A histidine sits at one end of a largely nonpolar stretch of β-strand in the bacterial phosphatase NudJ. That strand, its neighbors, nearby loops and a short piece of helix form the site for a helical minibinder of 68 residues. All structures and binding effects described here are computed, and experiments would be needed to confirm them.

Target sequence: MAKREYPDCPRVGVGAVVVKEGRILLVQRAAEPNRGLWAIPGGSLELGETLKEGAEREVLEETGIVVNARHPVYAFDFFEKDREGKIRFHFVIVDLLADYVRGDLKAADDALDVRWLSPADLETVDLSASTAGILRHIKFHG

Starting binder sequence: SESLEEIVDELFEELFQGGDADDPSVFVRAMNELIEYYEREGMDEEEFEELLDELVRKYQERVAEKHQ

Modelled complex:
């Protein structure tokens, strides 16, 4: 089983962009990387999953929301070194659009909080750099 | 014109030729080029999704072979 921290190879991760009624679904991360920052729901792609399956699973696990994942819209590298210069996290992340289907927000183990945030609400939270990037890429203006 | 499957195969052969099989920047570039192609040319969404899943699978296989 590939390790999440200090991996021996880059891992594939997925993120889900879920917009409903002018608000985007974000989670406040409970774990590193980016602990305490707000980000789109997402995580490691599991063996045997398609990109869509992984995105849908991560949204459900972290937020309680059922979505129908659509196509990818952006991919990027993410890595973070520790104080000694060793790679602690290394992901290739694929962000997908996803449509809300049903469910009520319920923050899960990997999320401290979960919210539907308007563009104005985003001024009140600290976004991860990658999430700020994808929001600019999709031109999220509310 | 060339099918997207042929494009994916060519991208993999060219981008990983002579380089490190686990080079994530090559994979990221290939993904974004295919995404841009889809957005520009407008193809069947299901076929596009299947080809992107194939790209991921091939990348994961190459990385696994390198690190065995």
């Amino acid at each position: 089983m590939a390790k999440r921290e200090y991996p021996d190879c880059p891992r594939v991760g997925v993120g889900a962009v879920v917009v409903k009624e002018g608000r985007i679904l974000l989670v406040q991360r409970a774990a590193e990387p980016n602990r305490g920052l707000w980000a789109i729901p997402g995580g490691s792609l599991e063996l045997g999953e398609t990109l869509k399956e992984g995105a849908e699973r991560e949204v459900l696990e972290e937020t309680g929301i059922v979505v129908n994942a659509r196509h990818p819209v952006y991919a990027f590298d993410f890595f973070e070194k520790d104080r000694e210069g060793k790679i602690r996290f290394h992901f290739v992340i694929v962000d997908l659009l996803a449509d809300y289907v049903r469910g009520d927000l319920k923050a899960a183990d990997d999320a401290l909080d979960v919210r539907w945030l308007s563009p104005a609400d985003l001024e009140t939270v600290d976004l991860s750099a990658s999430t700020a990037g994808i929001l600019r890429h999709i031109k999220f203006h509310g | 014109s060339e099918s997207l499957e042929e494009i994916v195969d060519e991208l993999f052969e060219e981008l990983f030729q002579g380089g490190d099989a686990d080079d994530p920047s090559v994979f990221v570039r290939a993904m974004n080029e295919l995404i841009e192609y889809y957005e520009r040319e407008g193809m069947d969404e299901e076929e596009f999704e299947e080809l992107l899943d194939e790209l991921v699978r091939k990348y994961q296989e190459r990385v696994a072979e390198k690190h065995q």

The binder meets the target through its second helix, which lies along target residues His71 to Asp77, and its third, which runs from His71 past Leu51 to Val12 and Cys9. Substitutions always refer to the binder, and each mutant is compared with the parent, the best design up to that point.

E39L+Y59W leaves predicted binding essentially unchanged. In helix 3, Tyr59 rests against target Val12, and the larger tryptophan also reaches Pro10 and Val92. Position 39 in helix 2 only grazes the target with either side chain. Binder Met31 loses its contact with target Ala75, which may offset the added nonpolar contact. The starting design remains the parent.

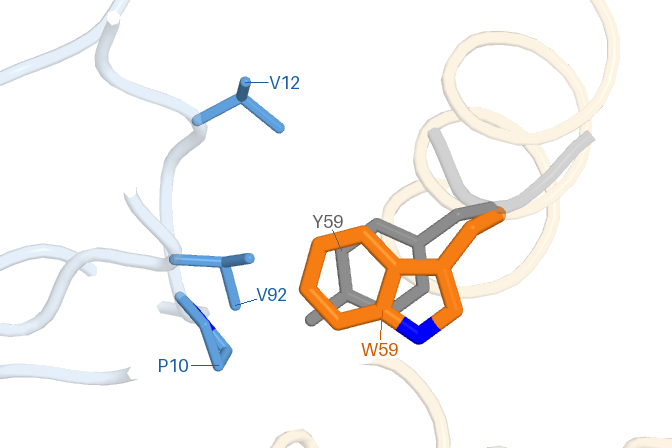
Y59W beside target Pro10, Val12 and Val92, with the old side chain in gray, the new one in orange and target residues in blue. In every panel, a dashed line is a polar contact in that particular model; the description keeps to bonds found in a majority of the models.

Y59F+Q60R scores above the parent and replaces it. Phe59 touches target Pro10, Val12 and Val92, bringing a ring with no hydroxyl to a nonpolar patch. Next to it, Gln60 lay against target Val12, whereas the longer Arg60 reaches Leu45 and hydrogen-bonds to its backbone. Binder Val28 also gains target Ala75. Either substitution could contribute, and this mutant does not separate them.

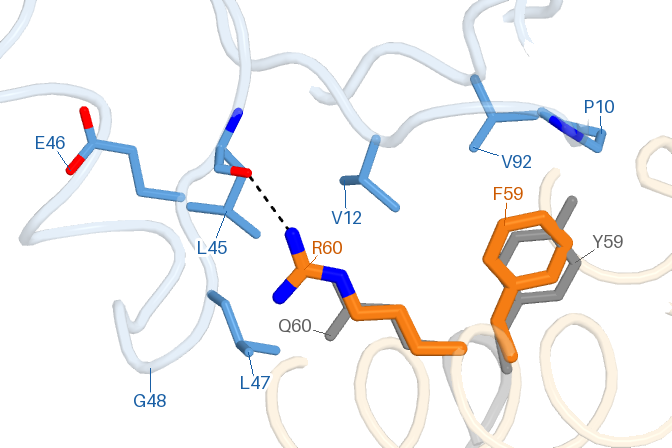
Y59F+Q60R with target Pro10, Val12, Val92 and residues Leu45 to Gly48.

With G42E, predicted affinity falls, and Gly42 stays. Neither residue makes a lasting target contact from this binder loop. Elsewhere, binder Phe48 gains target Pro72, but binder Asp53 loses its hydrogen bond to the backbone of target Leu51. Glycine may allow a turn that positions helix 3, although the contacts do not establish this.

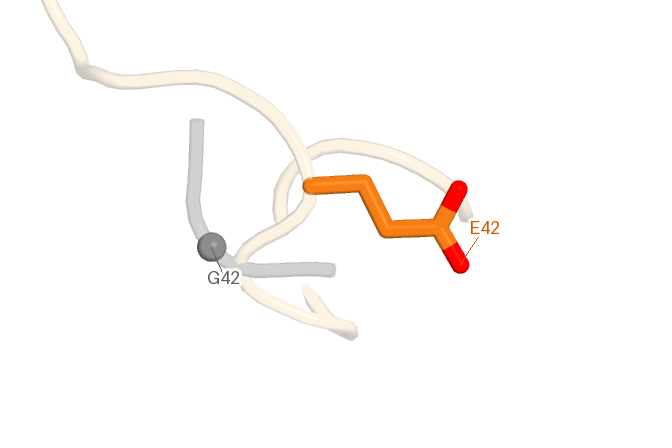
G42E, with the old binder laid onto the new pose and no target residue close enough to be drawn.

V63I lowers predicted affinity and is not retained. Valine and isoleucine both touch target Cys9 from the far end of helix 3. The extra carbon finds no new partner, and the contacts offer no clear reason for the decline.

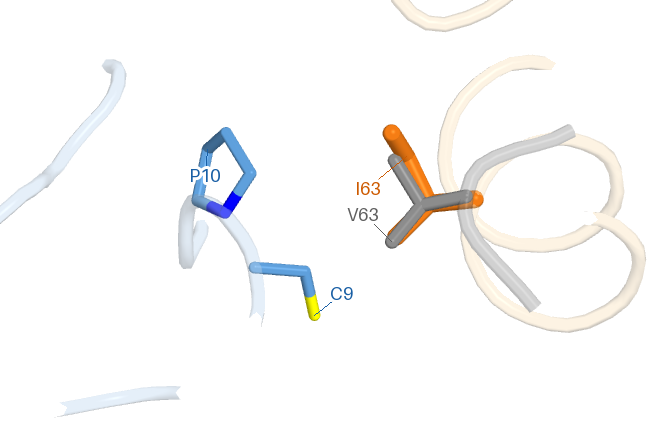
V63I next to target Cys9 and Pro10.

Predicted binding is much weaker with F59H. The parent's phenyl ring lies against target Pro10, Val12 and Val92, but the mutant cannot be placed reliably on the target. Histidine is smaller and more polar, and its ring nitrogens would probably lack hydrogen-bond partners among these side chains. Phe59 is kept.

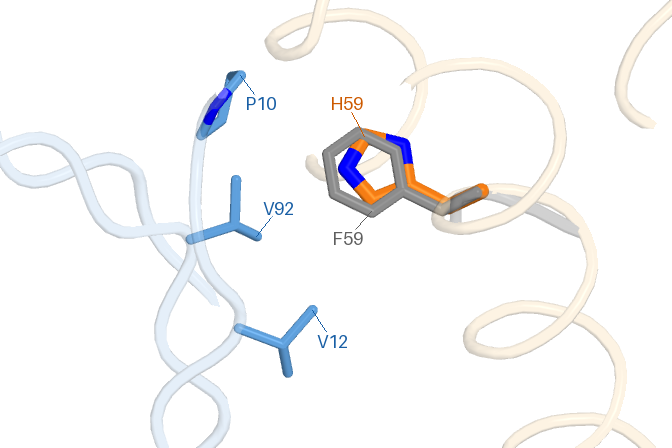
F59H with target Pro10, Val12 and Val92.

I35L+F48L scores below the parent, which stands. In helix 2, Leu35 touches target Pro72, Val73 and Tyr74, as isoleucine does. In helix 3, Leu48 only brushes target His71, against which the phenylalanine rested. Binder Ser25 gains a hydrogen bond to target Asp77 and binder Glu45 touches His71, while Val28 loses target Ala75. Poorer coverage of the histidine is a plausible cause, but the change of shape at position 35 may matter too.

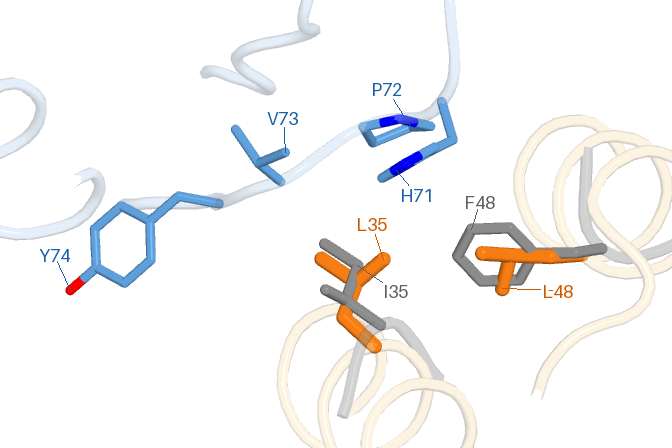
I35L+F48L along target His71, Pro72, Val73 and Tyr74.

For S25L+F59L, predicted affinity is far lower, and the pair is dropped. The modelled complex is too uncertain to assign contacts. Ser25, near the start of helix 2, had only a marginal contact with target Asp77, so suspicion falls mainly on losing the Phe59 ring over target Pro10, Val12 and Val92. A penalty for placing leucine near the aspartate cannot be excluded.

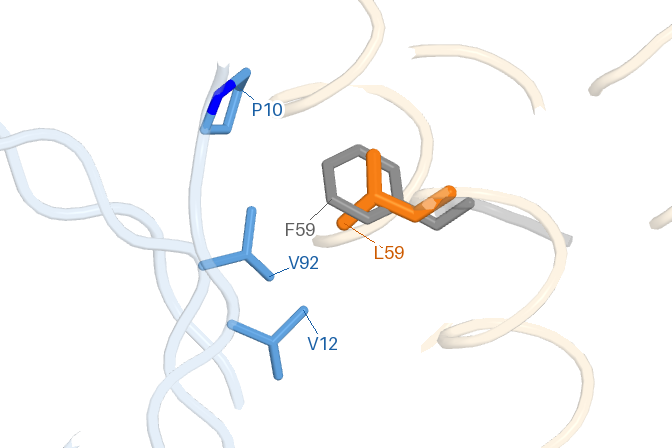
The F59L substitution with target Pro10, Val12 and Val92.

V28L+L52W sharply reduces predicted binding and is also discarded. In the parent, Val28 fits against target Ala75, Phe76, Asp77 and Val92, and binder Leu52 meets target Pro72. The mutant has no dependable binding mode. Both substitutions add bulk where the surfaces already touch, so crowding at either position could be responsible.

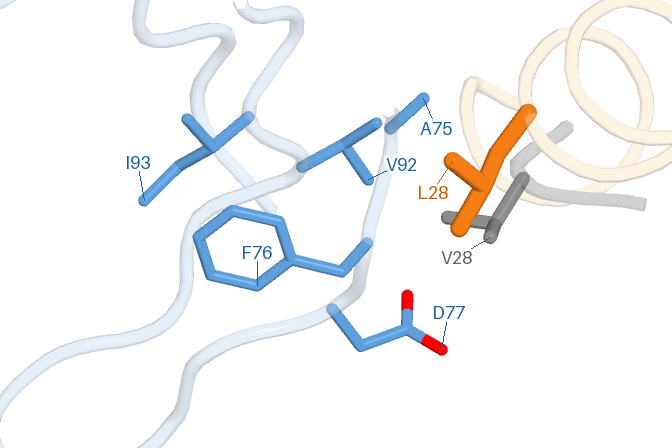
The V28L substitution among target Ala75, Phe76, Asp77, Val92 and Ile93.

P24L scores far below the parent and is set aside. Pro24 begins helix 2 and contacts target Pro10, whereas the leucine mutant settles into no well-defined position. Leucine is also nonpolar but projects further, which suggests that space here is limited.

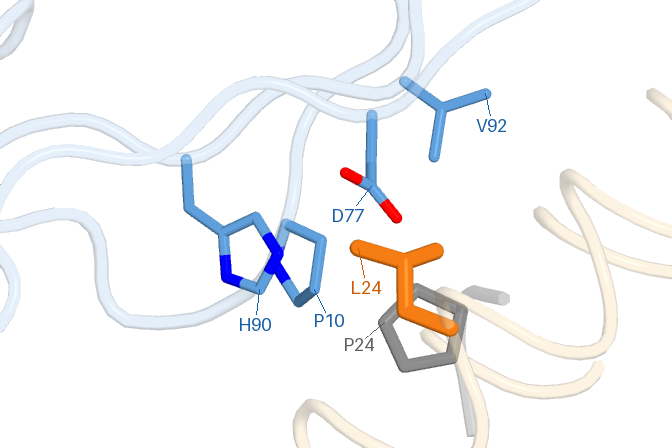
P24L near target Pro10, Asp77, His90 and Val92.

Predicted affinity falls steeply with N32I+I35A, so the parent is unchanged. Binder Asn32 hydrogen-bonds to the backbone of target Ala75, and Ile35 covers target Pro72, Val73 and Tyr74. No trustworthy arrangement emerges for the mutant. An isoleucine side chain cannot form that hydrogen bond, and alanine offers little surface, so both of these holds on the strand are probably weakened.

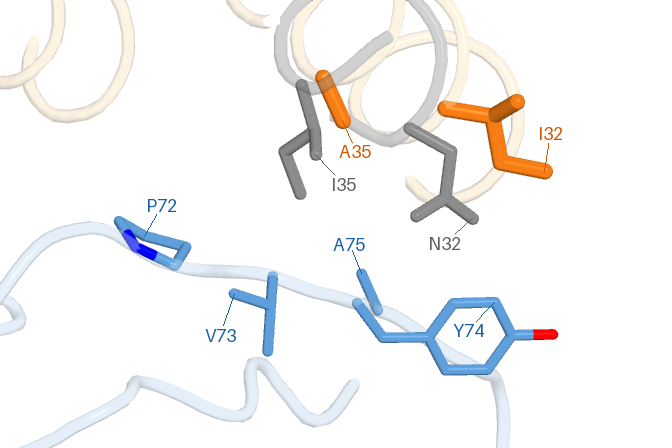
N32I+I35A laid onto the earlier design's pose, with target Pro72, Val73, Tyr74 and Ala75.

With P24A, predicted binding is much stronger, and this mutant becomes the parent. Ala24 keeps the contact with target Pro10. Binder His67 gains a contact with target Asp8, while Val28 loses target Ala75 and Asn32 loses target Tyr74. These shifts do not account for so large a gain. Taken with P24L, the result suggests that a small side chain lets the start of helix 2 sit more comfortably against the target.

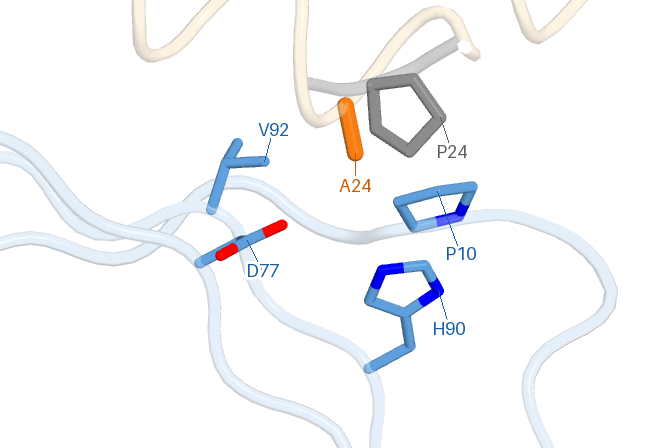
P24A near target Pro10, Asp77, His90 and Val92.

F59Y, which restores the starting residue, greatly lowers predicted affinity. Tyr59 still touches target Val12 and Val92, but a hydrogen bond to the backbone of Pro10 replaces the nonpolar contact with that residue. The bond apparently does not repay the cost of bringing a hydroxyl into this patch. The single substitution shows that phenylalanine is favored over tyrosine in this background, and Phe59 stays.

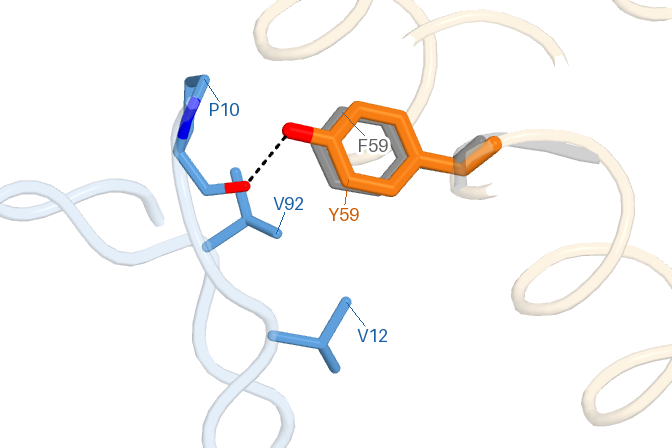
F59Y with target Pro10, Val12 and Val92.

I35M gives weaker predicted binding and is not adopted. Methionine reaches the same target residues, Pro72, Val73 and Tyr74. Further away, binder Glu49 gains target His71, while His67 loses target Cys9 and moves its hydrogen bond from the backbone of Asp8 to the side chain. The compact, branched isoleucine may seat the helix more firmly than a flexible chain, consistent with the lower score of the Leu35 mutant.

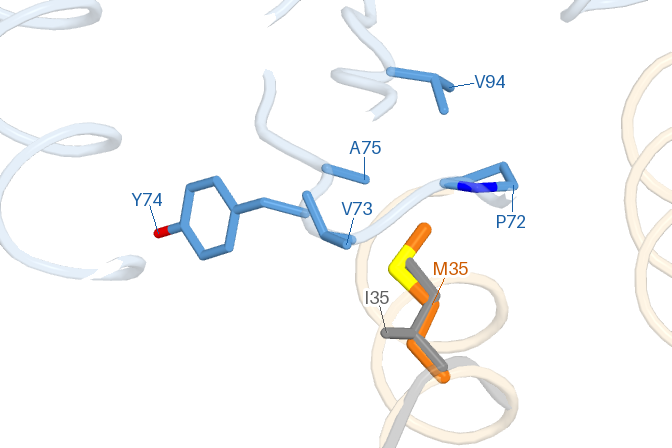
I35M beside target Pro72 to Ala75 and Val94.

Predicted affinity is about the same with S25K+R40D, and the parent is retained. Where Ser25 only skimmed target Asp77, lysine lies against it and forms a salt bridge. Position 40, late in helix 2, stays clear of the target with either charge. A salt bridge at the rim probably gains little because water already solvates both partners well, although opposing effects of the two substitutions remain possible.

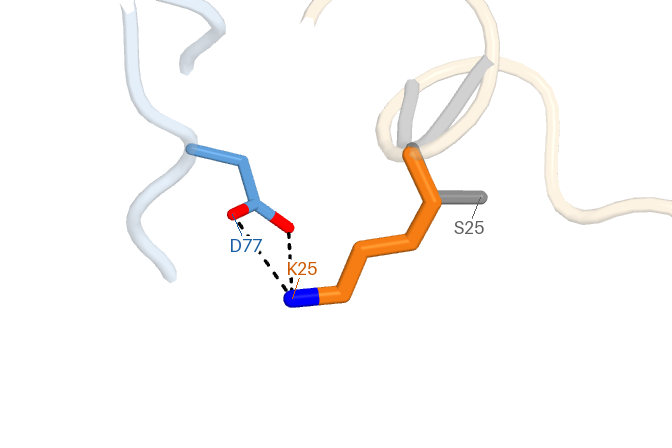
The S25K substitution and target Asp77.

M31V+K66Q reduces predicted binding and is not carried forward. From the middle of helix 2, Met31 reaches target Ala75 and Val94, but the shorter valine reaches only Ala75. Binder Val56 also loses target Val12. Neither residue at position 66 engages the target steadily, so the thinner nonpolar contact is the likelier explanation.

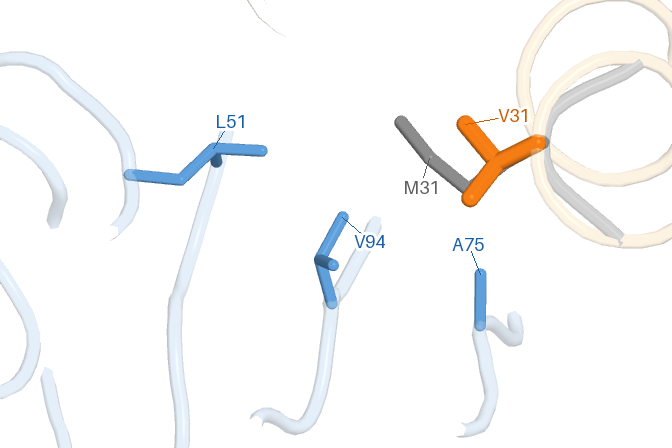
The M31V substitution with target Leu51, Ala75 and Val94.

F48H+V56Y+R60Y scores well below the parent, which is kept. The substitutions alter the helix 3 residues that meet target His71 (Phe48), Val12 and Leu51 (Val56), and Leu45 and Leu47 (Arg60). The mutant's placement is too doubtful to interpret. Tyrosine may be too large for position 56, and the arginine's backbone hydrogen bond is probably lost, but the individual effects are unresolved.

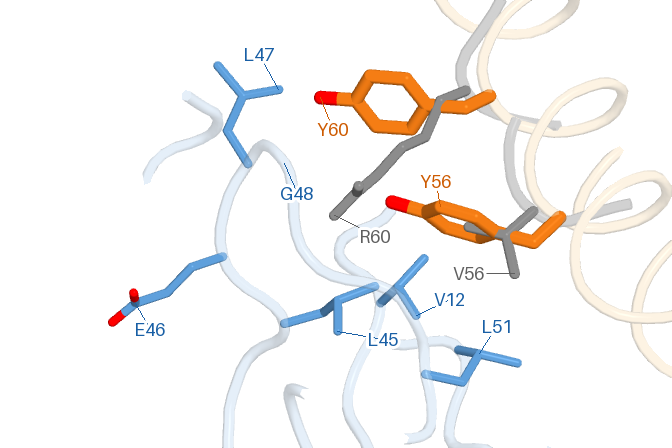
The V56Y and R60Y substitutions with target Val12, Leu45 to Gly48, and Leu51.

Predicted affinity rises with V26S+E49V+L52A, making this the new parent. Val49 gives up the glutamate's salt bridge with target Lys52 but still touches that residue and also meets His71. Binder Ala52 keeps the contact with target Pro72, and position 26 remains outside the interface. Binder Glu45 gains a salt bridge with target Arg70 and a contact with His71, while binder Asp22 comes near the like charge of target Asp77. Smaller side chains may let helix 3 settle better, though no single substitution can be credited.

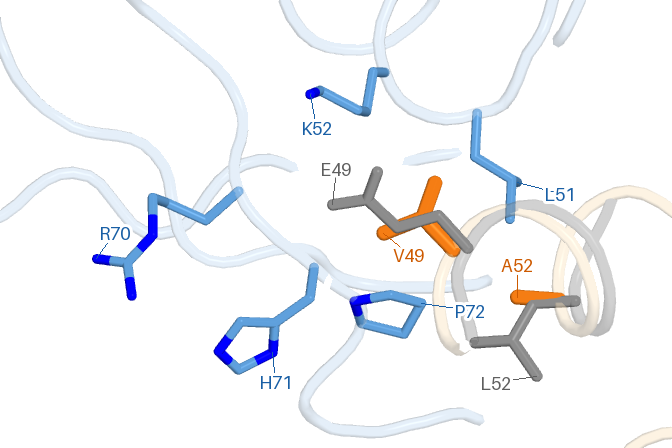
The E49V and L52A substitutions with target Leu51, Lys52, Arg70, His71 and Pro72.

F27Y+R60L has lower predicted affinity and is not kept. In helix 2, Tyr27 preserves the phenylalanine's contacts with target Val92 and Val94. Leu60 still touches target Val12 but loses both the contact with Leu45 and the hydrogen bond to its backbone. That loss is the most visible explanation, although a hydroxyl near the valines could also carry a cost.

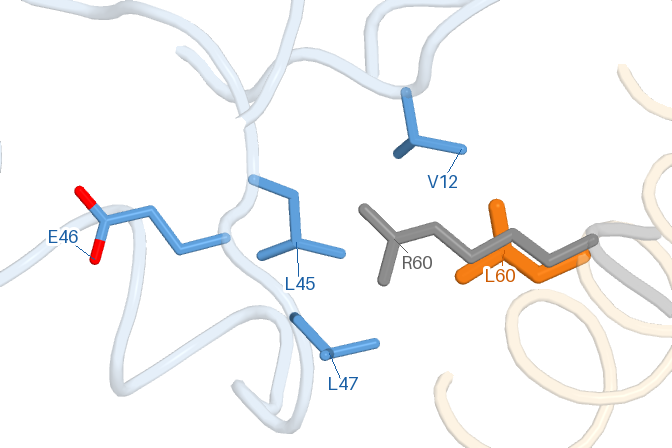
The R60L substitution with target Val12, Leu45, Glu46 and Leu47.

With E45Y+F48L+F59V, predicted binding is weaker, and the parent stands. Tyr45 touches target His71 but cannot form the salt bridge with Arg70, while Leu48 retains His71 and Pro72. Val59 scarcely reaches target Val12 and loses Pro10 and Val92. Binder Tyr38 also loses His71, and Arg60 loses Val12. The emptied patch and missing salt bridge are both plausible causes. Since a bound arrangement persists with valine, the ring at position 59 appears helpful without being indispensable in this background.

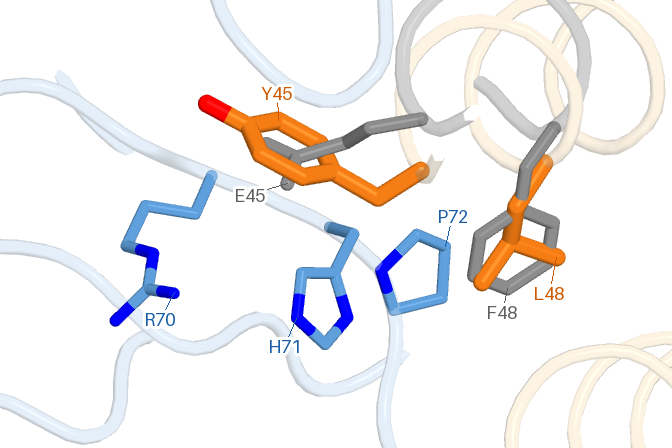
The E45Y and F48L substitutions with target Arg70, His71 and Pro72.

The best design overall carries P24A+V26S+E49V+L52A+Y59F+Q60R. It scores far above the starting design, and its interface is predicted with confidence.

Final binder sequence: SESLEEIVDELFEELFQGGDADDASSFVRAMNELIEYYEREGMDEEEFVELADELVRKFRERVAEKHQ

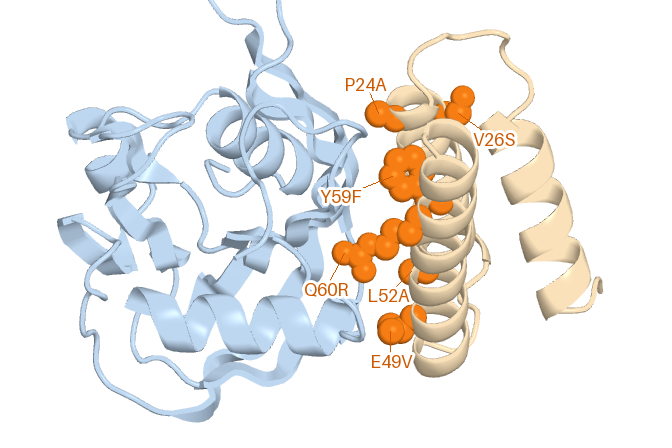
The final complex, with the target in pale blue, the binder in pale orange and side chains that differ from the start as orange spheres.

For this target, the predictions favor closely fitted nonpolar side chains, supported by hydrogen bonds to exposed target backbone. The clearest preferences are phenylalanine at binder position 59, over target Pro10, Val12 and Val92, and alanine at position 24, beside Pro10. Along the strands, isoleucine is favored at 35, and the best design keeps Phe27, a compact Val28 and the long Met31. On helix 3, it places Phe48 against target His71, Val49 and Ala52 around His71 and Pro72, Val56 against Val12 and Leu51, and Val63 against Cys9. Binder Asn32, Asp53, Arg60 and His67 bond to the backbone of target Ala75, Leu51, Leu45 and Asp8, respectively, and Glu45 pairs with target Arg70. Several of these preferences rest only on combined substitutions or on modelled contacts.

The predictions disfavor polar rings at position 59, extra bulk at 24 or 63, and glutamate in place of the loop glycine at 42. Less directly, they argue against enlarging positions 28, 52 or 56, shortening 31, 35 or 59, and giving up the backbone hydrogen bonds. An added salt bridge or hydrogen bond does not by itself raise predicted affinity, and the fit of the nonpolar surfaces appears to matter more.